A binder for this site on the VapC family toxin of Runella, part of a type II toxin-antitoxin system, faces a mixed surface. Aromatic and aliphatic side chains lie among lysines, glutamates and loop backbone, so covering the greasy parts also means accommodating charges of both signs.

The target sequence was: MKYLLDTHALIWFMRGDAMLSEKAKKIILTDFQNCYVSLASFWEMSIKSSLNKLDLGLPFIEAENWALENGLSNFLKVEMEHINKLSQLPFHHRDPFDRTLIAQALTENLSIITKEKLFEEYGVTRIW

The starting design, a helical minibinder of 93 residues, was: SELVREAEELLREIKALVKEIQRGEGSVPTFAEARERVARGLARVQEAIAREEDPEIRKEAKRLAREIAIQLDHLGDLIEIRAEREAAEAGSN

All structures and effects on binding were computed, not measured. Each design was built from, and compared with, the best one so far, called the template.

The first design made K15->R in binder helix 1 and E67->Q in helix 3, and the predicted effect was favorable for binding. R15 kept the salt bridge to target E69, while Q67 kept the hydrogen bond to target W66 but no longer packed against it. A neutral amide may suit that spot better than an acid, though neither change was tested alone. Both entered the template.

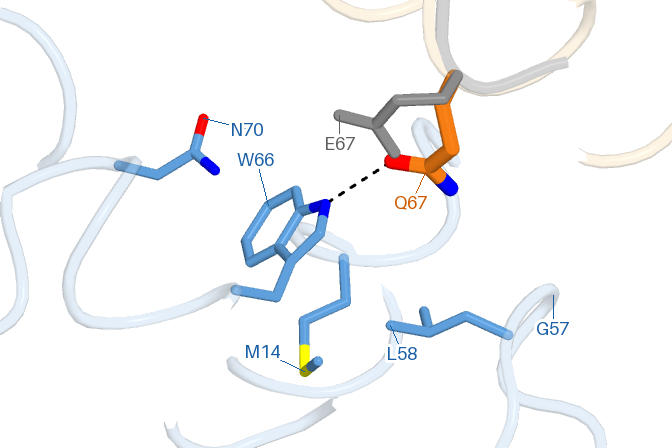
E67->Q near target W66, M14 and N70, with the old side chain gray, the new one orange and target residues blue. The close-ups each come from a single predicted structure, whose polar contacts are dashed; the text counts only contacts that most of the models share.

In short, the prediction for K19->T with L78->V was much worse. Binder position 19 only grazed target E69 either way. In helix 3, V78 still lay against target L29, but its shorter side chain may have covered it less well. Binder R66 also lost a hydrogen bond to the backbone of target R15.

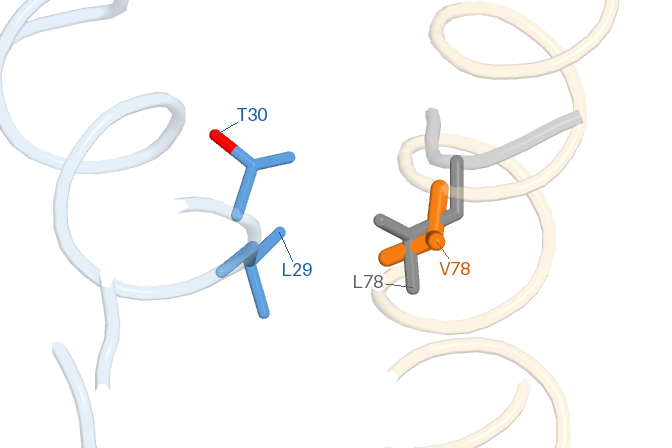
L78->V beside target L29 and T30.

R63->E with R85->H, both in helix 3, rendered the binder less potent in the model. Binder R63 had by now only brushed the target's G57–P59 loop, and E63 did little more than skim G57 and L58. H85 gave up a faint contact with target T30, and binder I70 stopped packing against target R15. An acid at 63 may sit poorly near target E62.

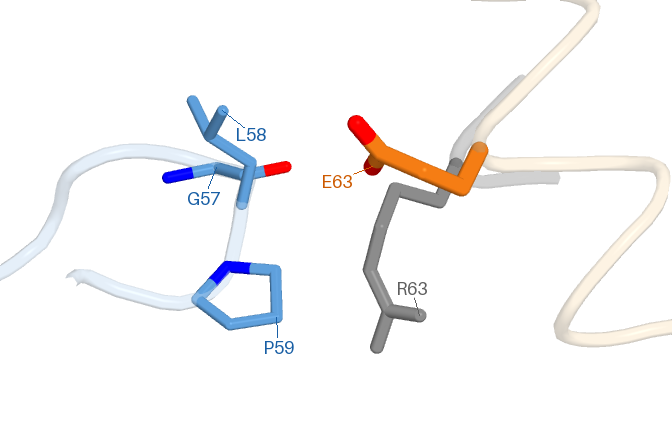
R63->E beside target G57, L58 and P59.

Predicted affinity following R15->Y and K19->A in helix 1 turned out lower. Tyrosine replaced the salt bridge to target E69 with packing, and alanine lost the lysine's light touch there. Binder R63 gained packing on target P59, while binder R66 lost its backbone hydrogen bond. Removing both positive charges near a glutamate may have been the cost.

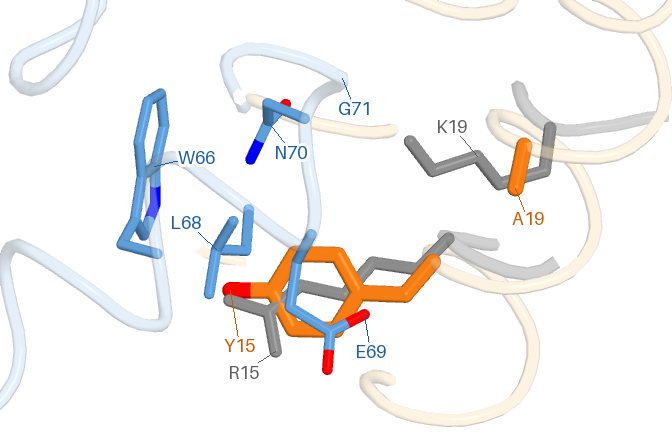
R15->Y and K19->A near target W66, E69 and N70.

With R15->E and H74->R, the modelled binder appeared to bind far less tightly. E15 lost contact with target E69, as like charges might. In helix 3, H74 had rested on target F13 and L29; arginine kept both, reached W66, and hydrogen-bonded to target N70 and the F13 backbone. These extra contacts did not rescue the pair.

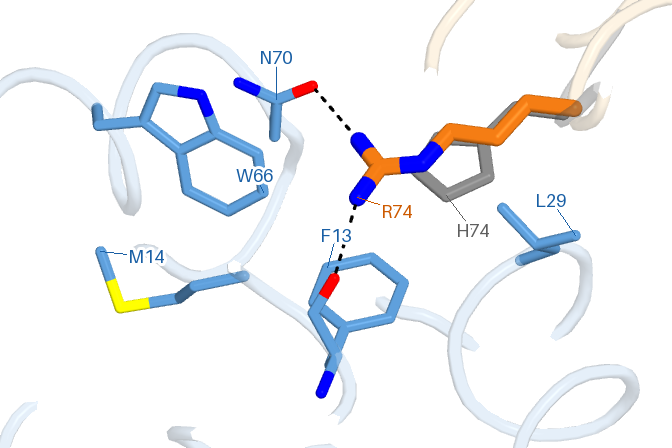
H74->R among target F13, L29, W66 and N70.

The design carrying R66->V and Q71->E in helix 3 was compared with the template, and its predicted binding was judged far worse. It could not be placed reliably on the target, so its contacts are unknown. Binder R66 had bonded to the backbone of target R15 despite their like charges, something a valine side chain cannot do, and Q71 had bonded to target N70.

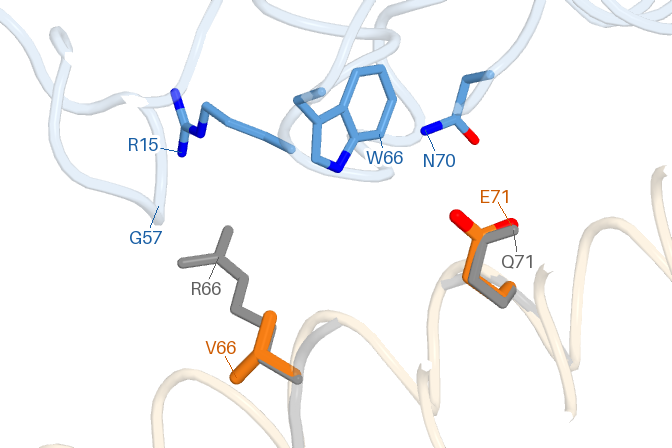
R66->V and Q71->E laid onto the template's pose, near target R15, W66 and N70.

For I70->F with D77->Y in helix 3, the computed effect was strongly unfavorable, and no trustworthy complex emerged. I70 had fitted against target R15 and G16, and D77 had formed a salt bridge with target K25. A ring at 70 may crowd the target backbone, and tyrosine at 77 gives up the charge.

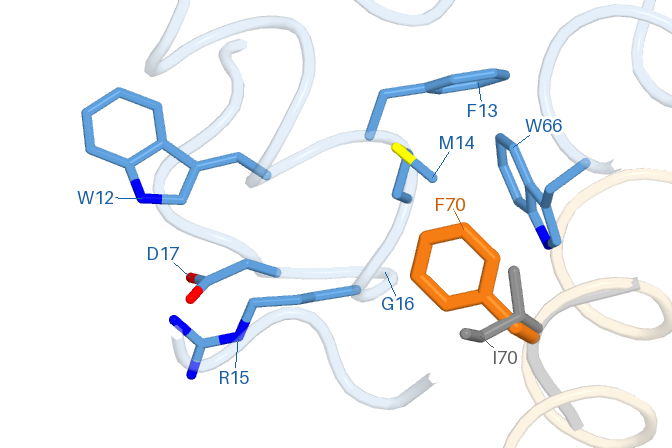
I70->F laid onto the template's pose, near target F13, R15 and G16.

In a word, the prediction for V28->I with H74->R was worse. Position 28, in binder helix 2, made no lasting target contact in either form. R74 again added hydrogen bonds to target N70 and the F13 backbone. Suspicion falls on the arginine's bulk or charge, although I28 could have affected the binder's own fold.

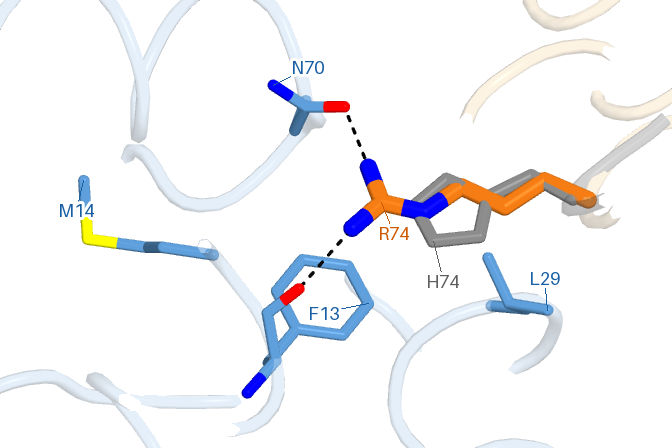
H74->R beside target F13, M14, L29 and N70.

Q22->M with H74->R left the binder far less potent by prediction. In helix 1, methionine stayed on target F32 and reached N70, but lost glutamine's hydrogen bond to the target L29 backbone. R74 bonded to target N70. Elsewhere, binder R66 traded the target R15 backbone for a salt bridge with target D55, and binder Q67 and D73 lost their polar links, suggesting a shifted interface.

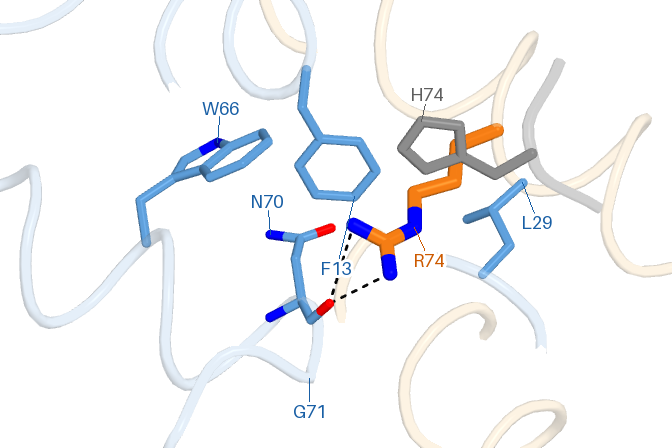
H74->R near target F13, L29, N70 and G71.

Computed affinity after R63->K and H74->N came out higher. K63 formed a salt bridge with target E62, where arginine had merely skirted the nearby loop. N74 left target F13, stayed on L29 and hydrogen-bonded to target K25, which lost its bridge to binder D73. Binder D77 also no longer sat close to the like-charged target E22. Either change could explain the gain, and both joined the template.

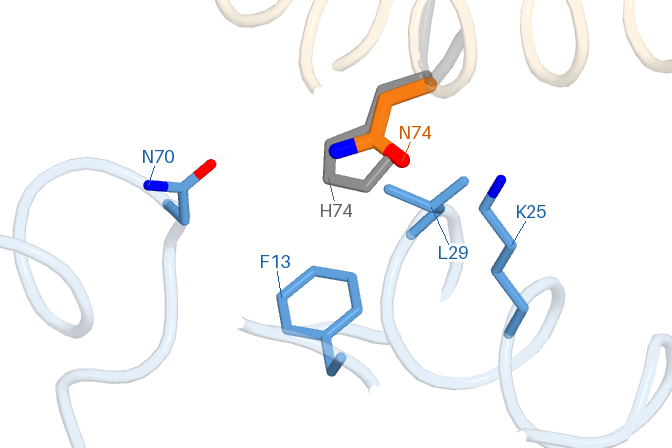
H74->N among target F13, K25, L29 and N70.

With I70->Y and N74->D, the binder was expected to bind much less tightly, and its position on the target was uncertain. Another ring had replaced the isoleucine that lay against target R15 and G16, while an acid had replaced the amide beside target L29. Either could have been the problem.

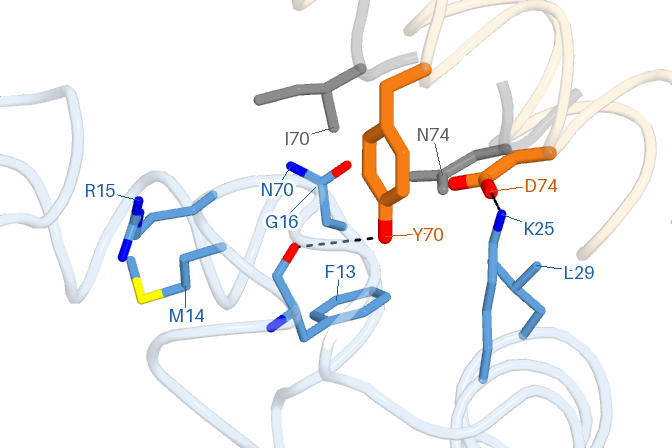
I70->Y and N74->D near target R15, G16, K25 and L29.

Set against the template, Q67->D with N74->R was judged far worse in predicted binding. The shorter aspartate lost the hydrogen bond to target W66. R74 exchanged the bond to target K25 for contacts with target F13, W66 and N70. Binder D73 regained its bridge to target K25, but D77 again neared target E22, a likely repulsion.

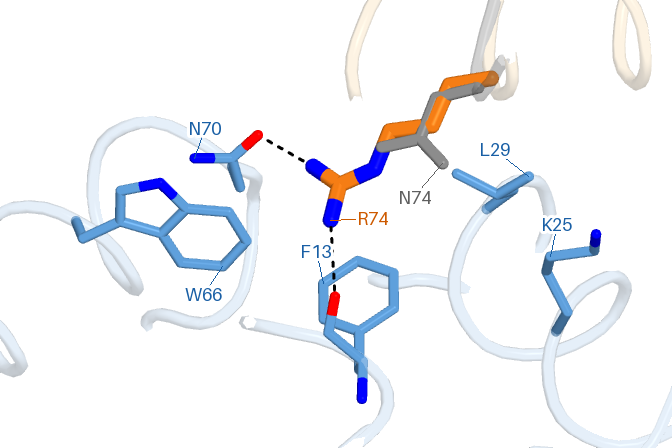
N74->R among target F13, K25, L29, W66 and N70.

Q22->L with I70->H had a strongly unfavorable predicted effect, with no dependable binding geometry. A leucine side chain cannot reproduce Q22's hydrogen bond to the target L29 backbone, and histidine put a polar ring where isoleucine had met target R15 and G16. Their shares of the loss cannot be separated.

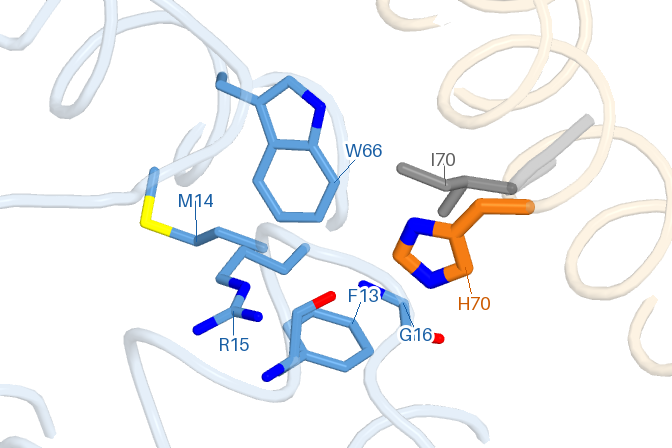
I70->H near target M14, R15, G16 and W66.

Summed up briefly, the forecast for Q71->A with N74->D was much worse. Alanine lost the hydrogen bond to target N70 and made no other stable contact. D74 stayed on target L29 and turned the hydrogen bond with K25 into a salt bridge. A gap at 71, or the cost of partly burying an acid, may have outweighed that pairing.

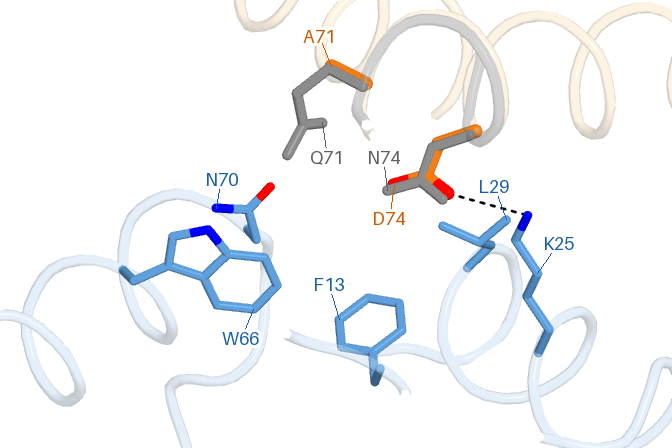
N74->D and Q71->A near target K25, L29 and N70.

D77->S with I81->E in helix 3 made the modelled binder less potent. Serine reduced the salt bridge with target K25 to a hydrogen bond, and binder N74 lost its bond to that lysine as D73 gained a bridge. E81 kept the packing on target K26 and T30 and added a salt bridge to K26, apparently without enough benefit to compensate.

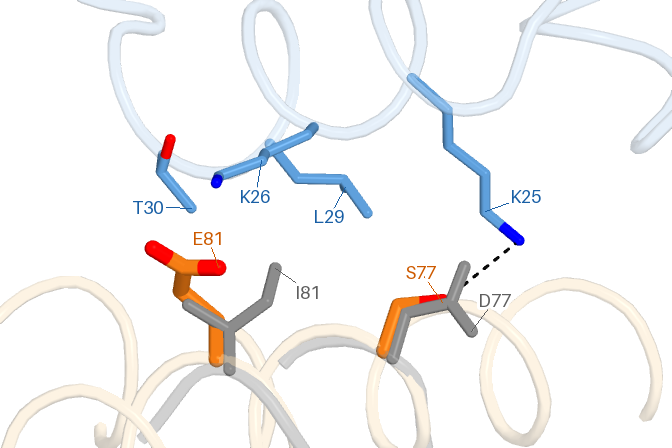
I81->E and D77->S beside target K25, K26, L29 and T30.

Predicted affinity following R15->Y and D73->G was essentially unchanged, and the template stayed. Y15 leaned on target E69 in place of the salt bridge, while position 73 in helix 3 only brushed target K25 before and after. Neither charge seemed essential here, with binder K19 still present.

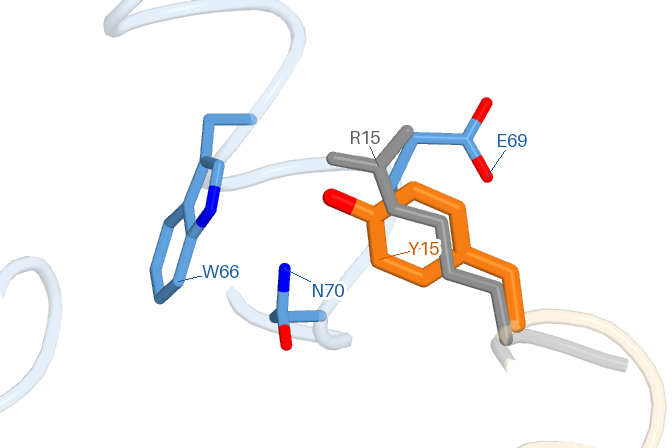
R15->Y beside target W66, E69 and N70.

With Q67->Y and N74->S, the binder appeared in the model to bind far less tightly, and it found no reliable seat on the target. The two amides had hydrogen-bonded to target W66 and K25. Tyrosine may be too rigid and broad beside the tryptophan, or serine too short to serve both target K25 and L29.

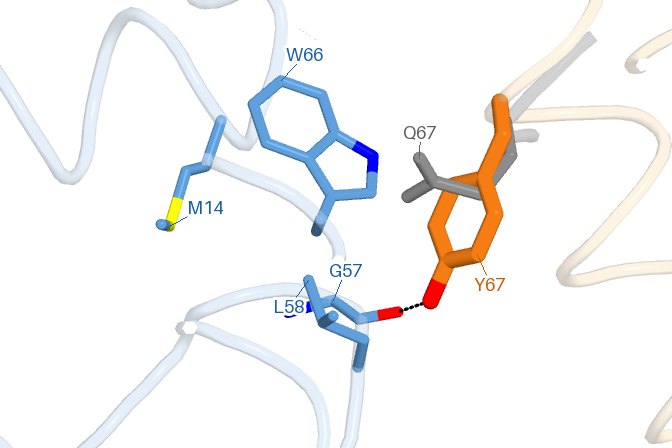
Q67->Y near target M14, G57, L58 and W66.

Weighed against the template, the design with Q71->L and I81->Y was judged better in predicted binding. Leucine gave up the hydrogen bond to target N70 and hardly touched it, while tyrosine lay on target K26 and T30 as isoleucine had. Binder R15 gained packing on target E69, and binder D73 bridged to target K25. The broader ring may cover more surface, but the contacts do not clearly explain the gain. Both changes were carried forward.

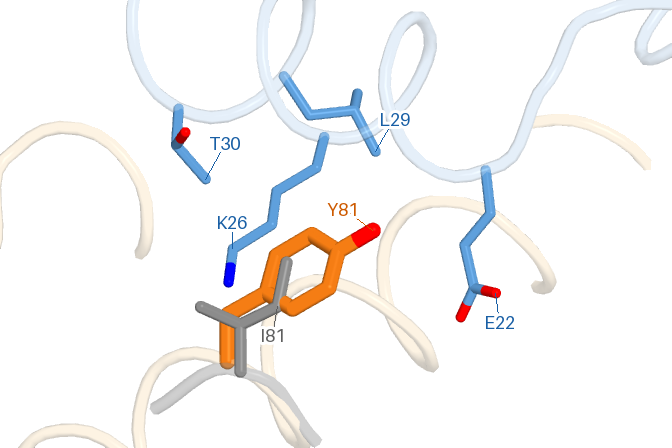
I81->Y beside target E22, K26, L29 and T30.

The computed effect of R15->T with Q67->R was roughly neutral for binding, so the template was kept. Threonine only grazed target E69, where arginine had lain against it. R67 exchanged the hydrogen bond to target W66 for packing on W66 and L58 and a salt bridge with target E62. Binder I70 and L71 also settled against target W66. Gains at 67 may have offset a loss at 15, or both changes may have mattered little.

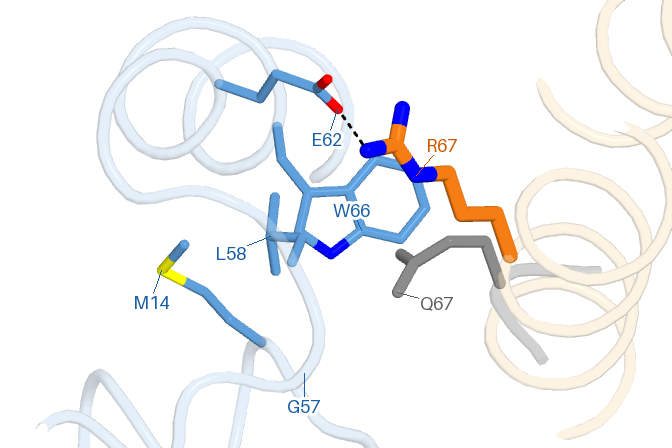
Q67->R near target L58, E62 and W66.

The best design overall carried K15->R, R63->K, E67->Q, Q71->L, H74->N and I81->Y. It was predicted to bind far better than the starting design, with a confidently modelled interface.

Its sequence was: SELVREAEELLREIRALVKEIQRGEGSVPTFAEARERVARGLARVQEAIAREEDPEIRKEAKKLARQIAILLDNLGDLIEYRAEREAAEAGSN

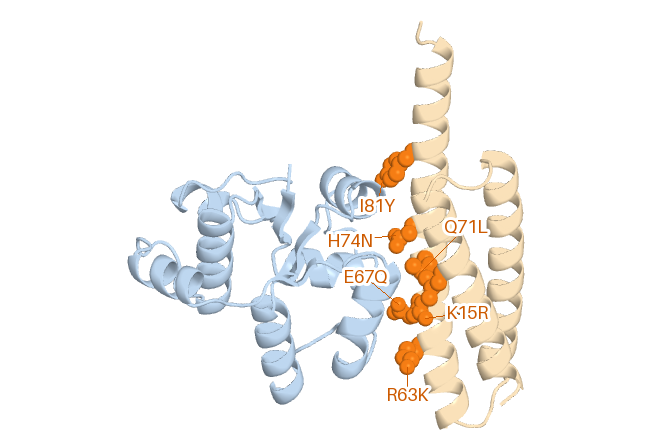
The final complex, with the target pale blue, the binder pale orange and the side chains that differ from the start as orange spheres.

The predictions favored an interface carried by binder helix 3, supported from helix 1 by Q22 against target F32 and the L29 backbone. They favored isoleucine at 70 against target R15 and G16, leucine at 78 over target L29, and tyrosine at 81 on target K26 and T30, together with leucine at 71. Around this packing, the preferred polar groups were a small neutral amide at 74 and an acid at 77 for target K25, lysine at 63 for target E62, and glutamine, or possibly arginine, at 67 for target W66. Binder R66 seemed worth keeping, while positions 15 and 73 looked more tolerant.

The predictions disfavored designs with a ring at 70, a charge of either sign at 74, an acid at 15, 63, 67 or 71, a nonpolar replacement at 22, or a shorter side chain at 78. Because the changes came in pairs, each preference remains an inference. The most repeated warning was arginine at 74, which added contacts every time, yet always appeared in a design predicted to bind worse.